Client: The target is the DUF596 domain-containing protein from Leucobacter viscericola, and the binder is an antibody Fv with a heavy and a light chain, each numbered sequentially from its first residue.
Target sequence: MTRFTTEQLLWMLEGADDSNLDSIWDYFDAEPTAIEPPMEIVSLPFEERREAFLELLSFLLEKGYIRFAWQWKEGEPYLTGSIPEQIQALREALPSNDEGLLLNDLPVWFFSRCPIDVVWAWPGRNPEPLFPGHNPRYTYIDPRASWDGRIDPEWSHWKFTPGRLRLDDFSSEEVASAFWKAHPNYLQDTPLIERIIE
Starting antibody, the first parent: VH: QVKLVQSGAEVKKPGASVKVSCKASGYDFNNYYFAWVRQAPGQGLEWIGEILPKFGVANYAQKFQGRATMTADTSTSTVYMELSSLRSEDTAVYYCARDLDPDVPMAVWGQGTTVTVSS VL: DIQMTQSPSSLSASVGDRVTITCQASQDIRRLLNWYQQKPGKAPKLLIYYANFLQSGVPSRFSGSGSGTDYTFTISSLQPEDIATYYCQQLFGFRKTFGGGTKVEIK

A model of the two together, with the target as the first chain:
């Protein structure tokens, strides 16, 4: 388990789906970027925000939602080694402070200098549940609507979109109904909501 | 101060390979990208690729994918670029370049290595 | 790959003239663009980094500007020692492409 609640995880994953590390880092930046669930972490020193960011990534790696890949390496882009080793590689690549990520006030380090990025779809593996009764699966996306073929073009058409939970994303309707009662803001699939109410 | 010193001139026949070295002085060799750039006689600058020595990861321009191989030796603070299946069009001066510091990209250049490909 | 279109390919101007060189990128490069000066037989020299920052030791007559896809390099008063070829380079994409260059000569 992580320091993050189920709602925080779903919110961050909705905003960061099919994108690079910069989009995930946005939730750990010292400056708020959007209206989103309270994250006390944004007020902490850089080092603590960095470690919380890495904790989220470690959790997602363990659960099979992402893989790390070398940003521009073609053919065999995926990092190897244990999850702690991969997290350590990213830790060592990251700048030591917020200014390093904002090269001359431009938020471009993740795009131009970071050697590691994430891949949100992974061939041959379904991700593990984020919460009890979750039935996670990849959602096919029209490739013309997505331009992310940079790391693995075959998998650029798949992403996880947790903020759009459907009935099939639960082990049963009973679990979906319980989830909706506990987390009404994160069950935004109108057909599913209508079925449950009925 | 960071200084980049490259290997000497090379003359090669078509179909051969060439390996150019770039030795860096100064601190923190592993944490900087090293770029390779070439310039054919009378032509402009052409980016070949870059390598990050810490991870041994290289990124190549599409034109050079499959022909160029970049490596780094952290113990000697030296990066290498090898170009295979040479053609007369590969006749050029080959430069290595590096950031001066995190805020000033590609400010430090080697002296260049002339590679001549002729039959 | 991001294409860099540099204009003009050459120019000739008098000492004291204002010289302007442009680069256009095929997509937004978020001001990640360098300008280099190269004299015959020499390695390129960085003049301007990240669109508008002047490298240490570079005379103030050199300047850069621009954003998005359109970037401009200016020599406010051309000097005899400014005879060179000038290149832009984008640093946003994975493949850090150069413009075609602009040869500057004195009339």
């Amino acid at each position: 388990m992580t320091r993050f609640t189920t709602e925080q995880l779903l919110w961050m994953l909705e905003g960061a789906d099919d994108s690079n590390l910069d989009s995930i880092w946005d939730y750990f930046d010292a400056e708020p970027t959007a209206i989103e669930p309270p994250m006390e972490i944004v007020s902490l020193p850089f080092e603590e925000r960095r470690e919380a960011f890495l904790e989220l990534l470690s959790f997602l790696l363990e659960k099979g939602y992402i893989r790390f890949a070398w940003q521009w390496k073609e053919g065999e882009p995926y990092l190897t080694g244990s999850i702690p080793e991969q997290i350590q590689a990213l830790r060592e690549a990251l700048p030591s402070n917020d200014e390093g990520l904002l090269l001359n006030d431009l938020p471009v380090w993740f795009f131009s200098r970071c050697p590691i990025d994430v891949v949100w779809a992974w061939p041959g593996r379904n991700p593990e549940p984020l919460f009890p009764g979750h039935n996670p699966r990849y959602t096919y996306i029209d490739p013309r609507a997505s331009w992310d073929g940079r790391i693995d073009p075959e998998w650029s058409h798949w992403k996880f979109t947790p903020g759009r939970l459907r009935l099939d994303d639960f082990s049963s309707e009973e679990v979906a109904s319980a989830f909706w009662k506990a987390h009404p803001n994160y069950l935004q699939d109108t057909p599913l909501i209508e079925r449950i109410i009925e | 101060q960071v200084k980049l010193v490259q290997s000497g001139a090379e003359v090669k026949k078509p179909g051969a390979s060439v390996k150019v070295s770039c030795k860096a002085s100064g601190y923190d060799f592993n944490n900087y990208y090293f770029a390779w750039v070439r310039q054919a006689p009378g032509q402009g600058l052409e980016w070949i690729g870059e390598i990050l020595p810490k991870f041994g990861v290289a990124n190549y321009a599409q034109k050079f994918q499959g022909r160029a191989t970049m490596t780094a030796d952290t113990s000697t603070s030296t990066v290498y670029m090898e170009l295979s299946s040479l053609r007369s069009e590969d006749t050029a001066v080959y430069y290595c370049a590096r950031d001066l510091d995190p805020d000033v990209p590609m400010a430090v250049w080697g002296q260049g290595t002339t590679v001549t490909v002729s039959s | 790959d991001i294409q860099m279109t540099q204009s003009p390919s050459s120019l000739s101007a008098s000492v004291g003239d204002r010289v302007t060189i442009t680069c256009q990128a095929s997509q937004d490069i978020r001001r990640l663009l360098n300008w280099y000066q190269q004299k015959p037989g020499k390695a390129p020299k960085l003049l301007i980094y990240y669109a508008n920052f002047l490298q240490s030791g570079v005379p103030s007559r050199f300047s850069g500007s621009g954003s998005g896809t359109d970037y401009t390099f200016t020599i406010s008063s051309l000097q005899p020692e400014d005879i060179a070829t000038y290149y832009c380079q984008q640093l946003f994409g994975f493949r850090k492409t150069f413009g075609g260059g602009t040869k500057v000569e004195i009339k």
Every structure and binding effect discussed here is a computed inference, not an observation. Summarise the binding consequence of heavy Lys54→Leu/heavy Asp103→Asn/light Phe94→His for the target.

Consultant: Enhanced binding is predicted, so this variant becomes the parent. In CDR-H2, heavy Lys54 hydrogen-bonds to the backbone of target Glu92, whereas Leu54 packs against that residue instead. In CDR-H3, heavy Asp103 has no steady contact, while Asn103 hydrogen-bonds to the backbone of target Glu99. In CDR-L3, Phe94 and His94 both pack on target Gln71 and Trp72. A plausible inference is that neutral Asn suits the neighbourhood of acidic Glu99 better than Asp does, but the three mutations arrive together and the credit can't be divided.

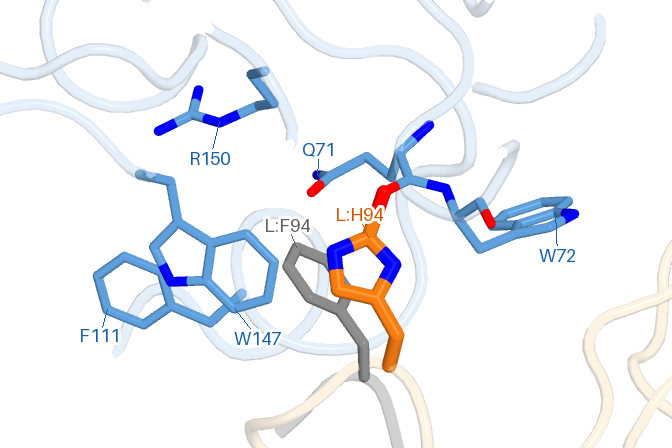
Light Phe94→His, with the old side chain in gray, the new one in orange and target residues, including Gln71 and Trp72, in blue. In every panel, a dashed line is a polar contact in that particular model; some don't hold up in repeat predictions, and the text doesn't count them.

Client: Next, heavy Tyr33→Ile/heavy Asn103→Glu/light Leu91→Phe. What does it do to the binding?

Consultant: It is predicted to impair binding severely, and the parent stays. In the parent, heavy Tyr33 in CDR-H1 packs on target Trp72 and Arg113 and hydrogen-bonds to the backbone of Arg113. Heavy Asn103 bonds to the backbone of Glu99, and the backbone of light Leu91 bonds to Ser112. The model gives no trustworthy placement for the variant, so its new contacts can't be read. One likely contributor, by inference, is Glu103, which brings a negative charge close to target Glu99.

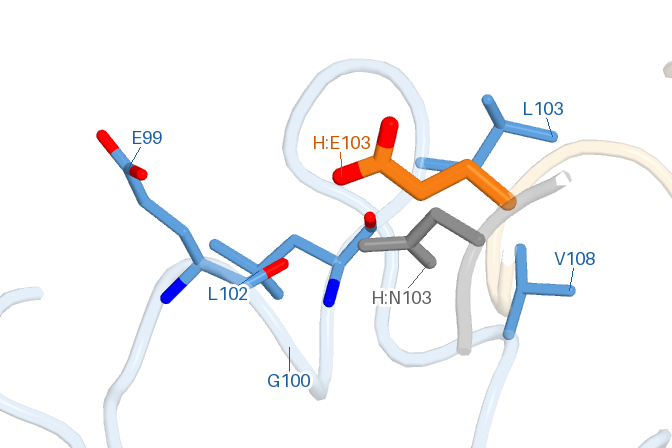
Heavy Asn103→Glu beside target Glu99, Gly100, Leu102, Leu103 and Val108.

Client: How would you characterise the impact of heavy Asn30→Thr on the bound state?

Consultant: The bound state is predicted to be stabilised, and the variant becomes the parent. This CDR-H1 mutation stands alone, so the predicted gain belongs to it, yet neither Asn30 nor Thr30 steadily touches the target. The visible change is next door: heavy Asn31 now hydrogen-bonds to the backbone of target Glu92 and Ala93. Heavy Pro102 also picks up packing on Pro95. The effect is therefore probably indirect, though the contacts don't show how Thr30 brings it about.

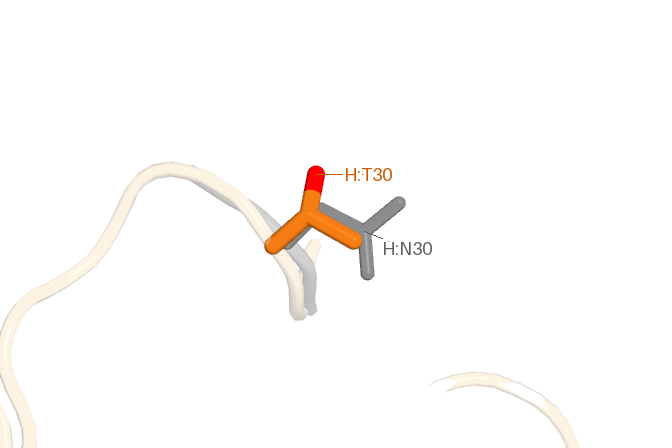
Heavy Asn30→Thr, with no target residue close enough to be drawn.

Client: Does binding rise after heavy Pro102→Leu/light Leu91→Val?

Consultant: No, it is predicted to fall, and the parent stays. Heavy Pro102, in CDR-H3, packs on target Pro95 and Gly100; Leu102 keeps only Pro95. In CDR-L3, the backbone hydrogen bond from light Leu91 to Ser112 is gone, and Val91 makes only slight contact there. Light Arg30, Leu32 and Phe92 also lose their packing on target Phe111. The inference is that thinner contact around Phe111 weakens the light chain's hold, but which mutation causes it is unresolved.

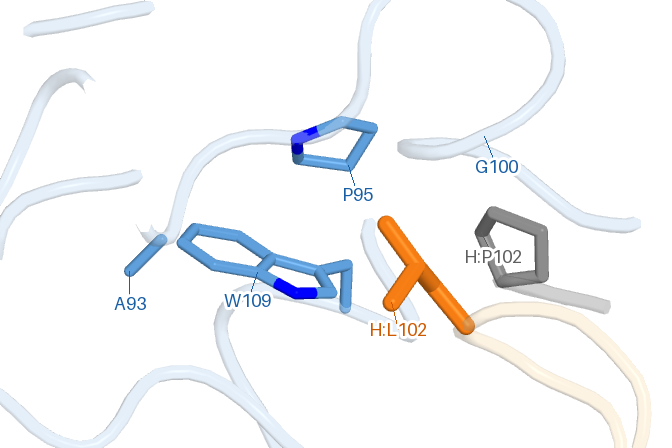
Heavy Pro102→Leu near target Ala93, Pro95, Gly100 and Trp109.

Client: Summarise the consequence of heavy Pro105→Leu/light Leu91→Gly.

Consultant: Reduced binding is predicted, and the parent is kept. Heavy Pro105, in CDR-H3, only grazes target Arg113, while Leu105 packs on it properly. Elsewhere, Gly91 loses the backbone hydrogen bond that light Leu91 makes to Ser112, heavy Asn103 gives up its bond to the Glu99 backbone, and light Phe92 comes away from Phe111. Heavy Pro102 trades Gly100 for Trp109, and Asn103 now packs on Val108. By inference, the added greasy contact at Arg113 doesn't repay the lost hydrogen bonds.

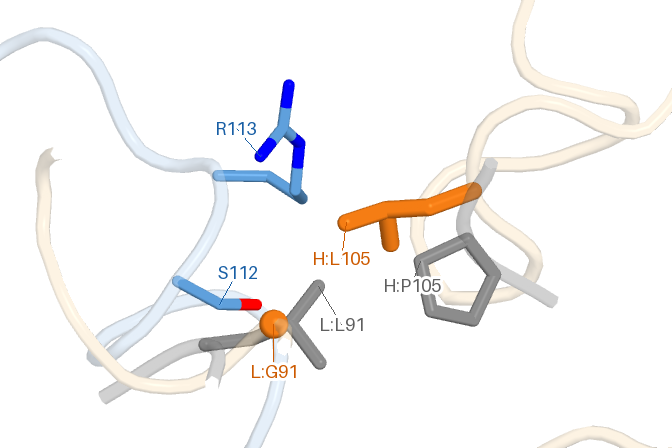
Heavy Pro105→Leu and light Leu91→Gly near target Ser112 and Arg113.

Client: Explain what heavy Leu54→Phe/heavy Asp99→Phe/light Phe92→Met does to the binding.

Consultant: It is predicted to impair binding badly, so the parent remains. There, heavy Leu54 packs on target Glu92 and Ala93, heavy Asp99 in CDR-H3 forms a salt bridge with Arg113, and light Phe92 packs on Phe111. The variant's modelled pose is too uncertain to say what replaces these. What chemistry does guarantee is that uncharged Phe99 can't form the salt bridge, a likely part of the loss, though the three mutations aren't separated.

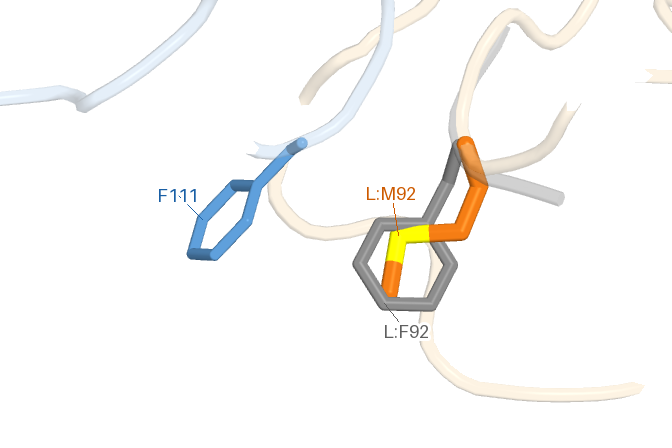
Light Phe92→Met near target Phe111, with the variant laid onto the earlier design's pose.

Client: How does heavy Leu54→Lys/heavy Asn103→Asp/light His94→Phe affect the bound state? It restores the starting residues at all three positions.

Consultant: The bound state is predicted to be destabilised, and the parent stays. Lys54 returns to hydrogen-bonding with the Glu92 backbone, Asp103 has no steady contact where Asn103 had bonded to the Glu99 backbone, and Phe94 packs on target Gln71 as well as Trp72. Heavy Asn31 loses its bonds to the backbone of Glu92 and Ala93, and heavy Glu50 loses a salt bridge with Arg113. This again fits the inference that an acid at 103 is unwelcome near Glu99, but it tests the three residues only as a set.

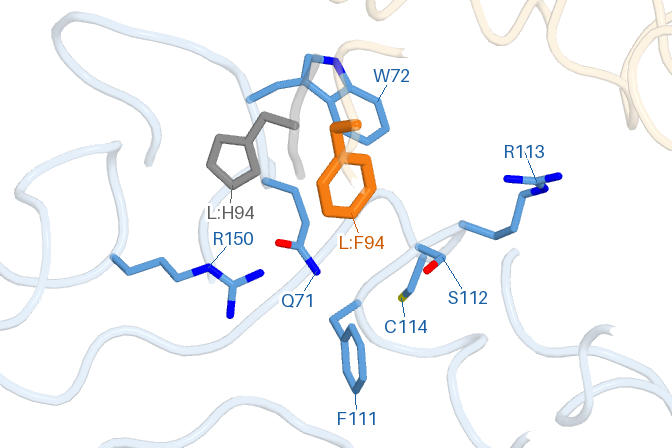
Light His94→Phe among target residues including Gln71, Trp72, Phe111 and Arg113.

Client: Determine whether binding rises after heavy Asp99→Pro/light Arg30→Lys.

Consultant: It is predicted to fall, leaving the parent in place. Heavy Asp99 loses its salt bridge with target Arg113, since Pro99 has no charge to offer and makes no steady contact. In CDR-L1, light Arg30 packs on Phe111, whereas Lys30 only brushes Asn104 and Leu106. Heavy Pro102 also loses Pro95 and Gly100, and Asn31 its bond to the Ala93 backbone; light Tyr50 gains packing on Asn104. The missing salt bridge is the likeliest reason, by inference, although Lys30 may share the blame.

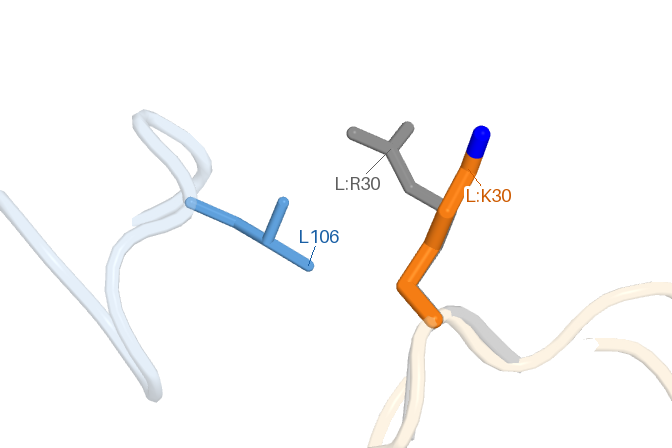
Light Arg30→Lys near target Leu106, with the old binder laid onto the new pose.

Client: And the binding consequence of heavy Val57→Leu/light Phe53→Asn?

Consultant: Enhanced binding is predicted, and this variant becomes the parent. In CDR-H2, heavy Val57 packs on target Trp70, while Leu57 covers Trp70, Trp72 and Pro115. In CDR-L2, light Phe53 packs on Leu103 and Asn104; Asn53 still packs on Leu103 but meets Asn104 with a hydrogen bond. The inference is that a larger greasy side chain suits the tryptophan surface and a polar one suits Asn104. The two mutations aren't tested apart.

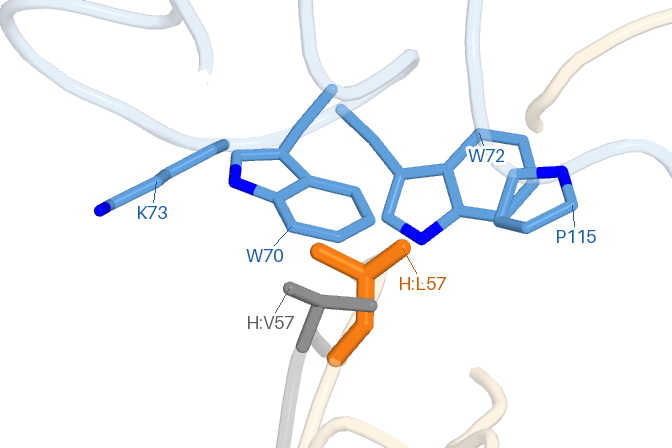
Heavy Val57→Leu near target Trp70, Trp72, Lys73 and Pro115.

Client: What does heavy Phe55→Met/light Arg95→Pro do to the binding?

Consultant: It is predicted to impair binding greatly, and the parent stays. Heavy Phe55, in CDR-H2, packs on target Trp70, Ala89, Ala93 and Pro115, and Met55 is modelled touching the same four. Light residue 95 has no steady contact before or after. The contacts therefore don't explain the size of the drop. Met lacks the aromatic ring of Phe, which may matter beside Trp70, but Pro95 could equally be responsible.

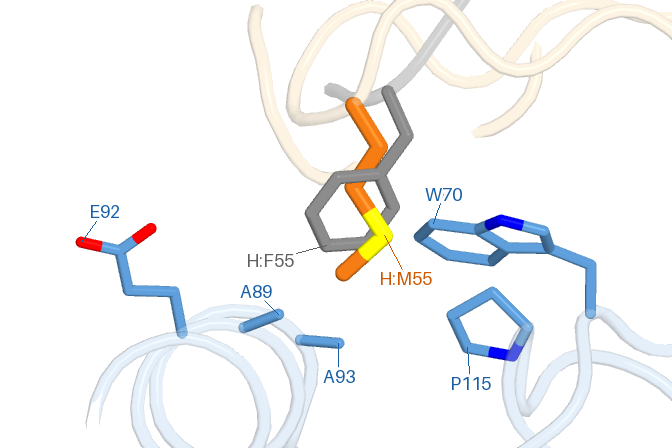
Heavy Phe55→Met near target Trp70, Ala89, Glu92, Ala93 and Pro115.

Client: How would you characterise the impact of heavy Tyr33→Thr/heavy Asn103→Asp?

Consultant: The bound state is predicted to be strongly destabilised, so the parent is unchanged. Tyr33's packing on target Trp72 and Arg113, and its hydrogen bond to the Arg113 backbone, have no steady replacement from Thr33. Asp103 loses Asn103's bond to the Glu99 backbone. Heavy Asn31 and Glu50 also lose their polar contacts, the latter a salt bridge with Arg113, while light Tyr50 gains packing on Asn104. By inference, small, non-aromatic Thr can't fill Tyr33's role, with Asp103 possibly adding to the damage.

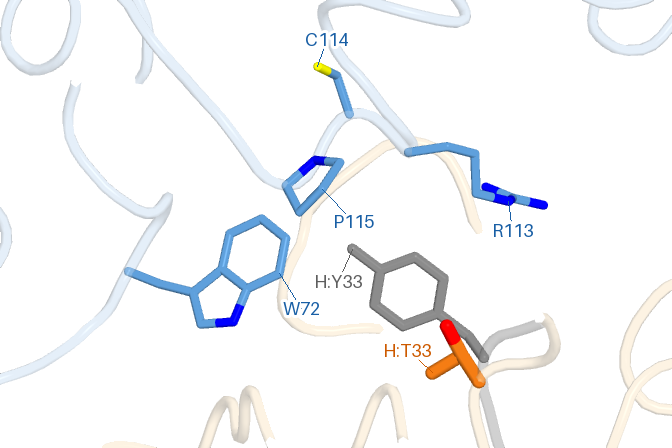
Heavy Tyr33→Thr near target Trp72, Arg113, Cys114 and Pro115.

Client: Does binding rise with heavy Phe55→Val/heavy Leu57→Glu/heavy Asn59→Ile?

Consultant: No, a steep fall is predicted, and the parent stays. All three residues lie in CDR-H2. In the parent, Phe55 packs on target Trp70, Ala89, Ala93 and Pro115, Leu57 on Trp70, Trp72 and Pro115, and Asn59 on Trp72. The variant's placement is too unsure for its contacts to be described. A reasonable inference is that charged Glu57 is a poor match for the greasy surface Leu57 covers, but the other two mutations can't be cleared.

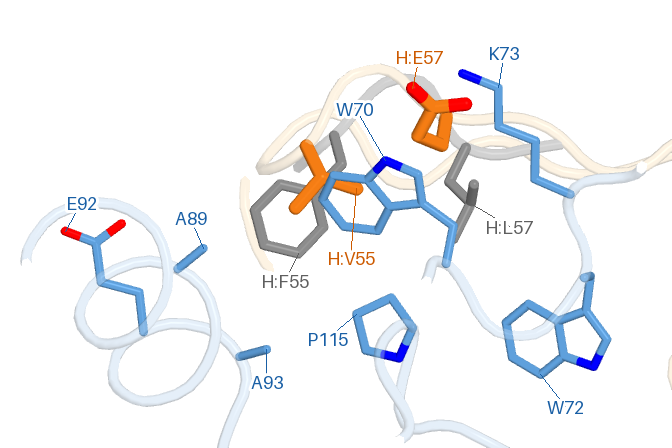
Heavy Phe55→Val and Leu57→Glu near target residues including Trp70, Trp72, Ala89, Ala93 and Pro115.

Client: Summarise heavy Phe55→Val/light Tyr50→Val/light Phe92→Leu in the same way.

Consultant: Reduced binding is predicted, and the parent is retained. Heavy Val55 keeps Trp70 but loses Ala89, Ala93 and Pro115. On the light chain, Val50 still packs on target Leu103 and Val108, as Tyr50 does, and Leu92 still packs on Phe111. Heavy Asn31 and Leu54 gain packing on Ala93, while light Leu32 loses Ser112. Val is smaller than Phe, so the thinner cover at 55 is the likeliest reason, again an inference from a combined change.

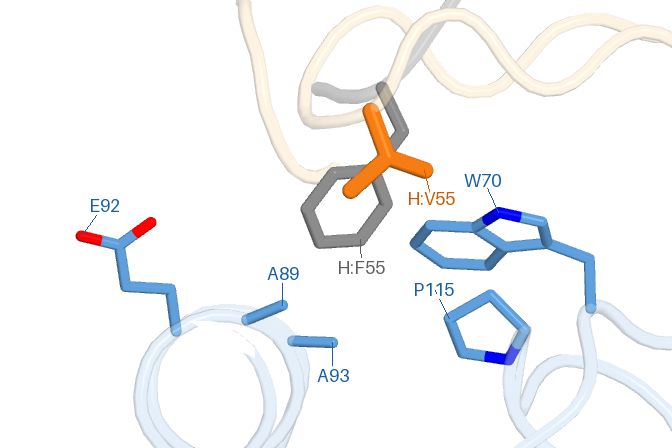
Heavy Phe55→Val near target Trp70, Ala89, Glu92, Ala93 and Pro115.

Client: Explain the effect of heavy Phe55→Tyr/light Leu91→Ile/light Lys96→Thr.

Consultant: It is predicted to impair binding heavily, and the parent stays. Heavy Tyr55 keeps its packing on Trp70 and Ala89 and adds a hydrogen bond to the Ala89 backbone, but loses Ala93 and Pro115. Light Ile91 barely meets Ser112, without Leu91's backbone hydrogen bond. Light Lys96 hydrogen-bonds to the Ser112 backbone despite sitting near like-charged Arg113; Thr96 has no steady contact. Two lost hydrogen bonds at Ser112 probably matter, by inference, but Tyr55 may contribute too.

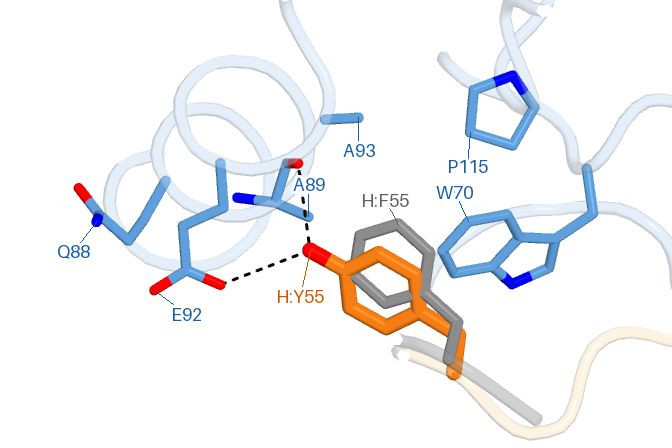
Heavy Phe55→Tyr near target residues including Trp70, Ala89, Ala93 and Pro115.

Client: How is the bound state affected by heavy Phe55→Leu/light Phe92→Arg?

Consultant: It is predicted to be greatly destabilised, and the parent stands. Heavy Leu55 holds on to Trp70 and Pro115 but loses Ala89 and Ala93. Light Arg92 hardly meets target Phe111, where Phe92 packs. Heavy Asn31 loses its bond to the Ala93 backbone, and light Leu32 its packing on Ser112. The inference is that charged Arg is a poorer partner for Phe111 than an aromatic ring, though Leu55 could account for part of the loss.

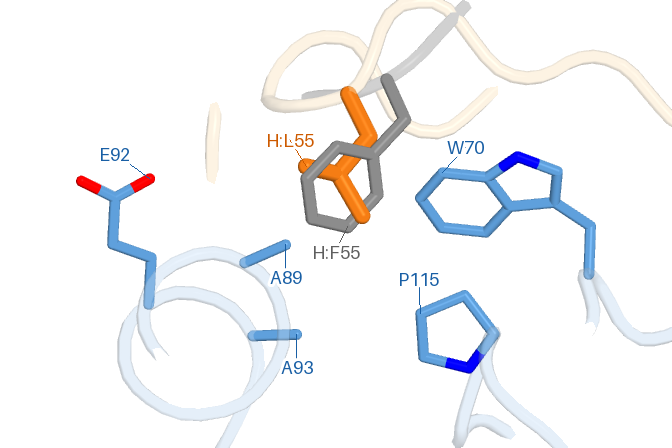
Heavy Phe55→Leu near target Trp70, Ala89, Glu92, Ala93 and Pro115.

Client: Determine whether binding rises after heavy Tyr33→Gly/heavy Pro105→Gly/light Arg95→Gly.

Consultant: No, it is predicted to fall sharply, and the parent is kept. Heavy Tyr33 supplies packing on Trp72 and Arg113 plus a hydrogen bond to the Arg113 backbone. Heavy Pro105 only grazes Arg113, and light Arg95 has no steady contact. No dependable pose emerges for the variant, but Gly33 has no side chain with which to replace Tyr33's contacts. That is the likeliest reason, by inference, with the other two glycines not excluded.

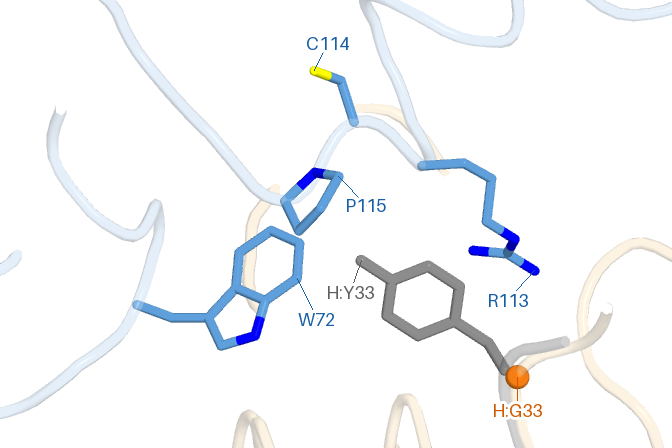
Heavy Tyr33→Gly near target Trp72, Arg113, Cys114 and Pro115, with the variant laid onto the earlier design's pose.

Client: Which design is the overall best, and what does it carry?

Consultant: It is the parent set by heavy Val57→Leu/light Phe53→Asn, which also keeps heavy Asn30→Thr, Lys54→Leu and Asp103→Asn, and light Phe94→His. It is predicted to bind far better than the starting antibody, with moderate confidence in the modelled interface.
Final antibody: VH: QVKLVQSGAEVKKPGASVKVSCKASGYDFTNYYFAWVRQAPGQGLEWIGEILPLFGLANYAQKFQGRATMTADTSTSTVYMELSSLRSEDTAVYYCARDLDPNVPMAVWGQGTTVTVSS VL: DIQMTQSPSSLSASVGDRVTITCQASQDIRRLLNWYQQKPGKAPKLLIYYANNLQSGVPSRFSGSGSGTDYTFTISSLQPEDIATYYCQQLFGHRKTFGGGTKVEIK

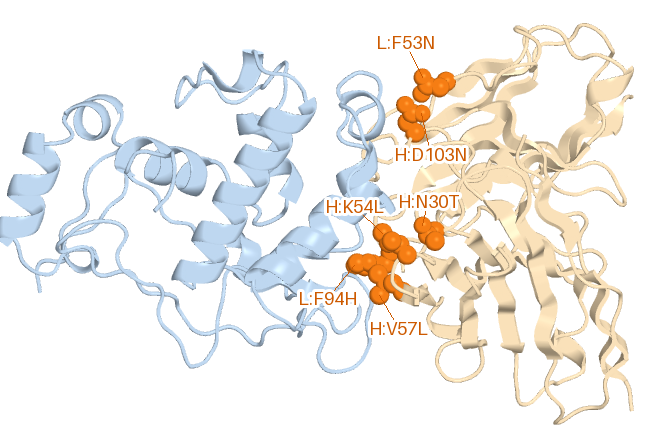
The whole final complex, with the target in pale blue, the binder in pale orange and the side chains that differ from the start as orange spheres.

Client: So what does this target want from a binder?

Consultant: The predictions favour a greasy, aromatic heavy-chain surface against target Trp70, Trp72, Ala89, Ala93 and Pro115. Keep Tyr at heavy 33: Ile, Thr and Gly all come with large predicted losses. Keep Phe at heavy 55, where Met, Val, Tyr and Leu all accompany losses, even when many contacts survive. Leu is favoured at heavy 57, and a charge there looks unwise. At heavy 54, Leu is favoured over Lys or Phe, though only within combined changes.

Around target Arg113, the predictions favour acids at heavy 50 and 99; replacing Asp99 with Phe or Pro accompanies a loss each time. Near target Glu99 they favour neutral Asn at heavy 103, not Asp or Glu. Asn31 is worth preserving for its bonds to the backbone of Glu92 and Ala93, with Thr beside it at 30.

On the light chain, Phe92 suits target Phe111 better than Met, Leu or Arg appear to. Leu91 and Lys96 hold Ser112, and no replacement tried at either helps. Asn53 suits Asn104, and His94 is favoured over Phe within its set. Nearly all these mutations were combined with others, so only heavy Asn30→Thr has a predicted effect of its own. The rest are working preferences, best tested one at a time. Contact counts alone are a poor guide: Met55 keeps every contact of Phe55 in a variant that is still predicted to bind far worse.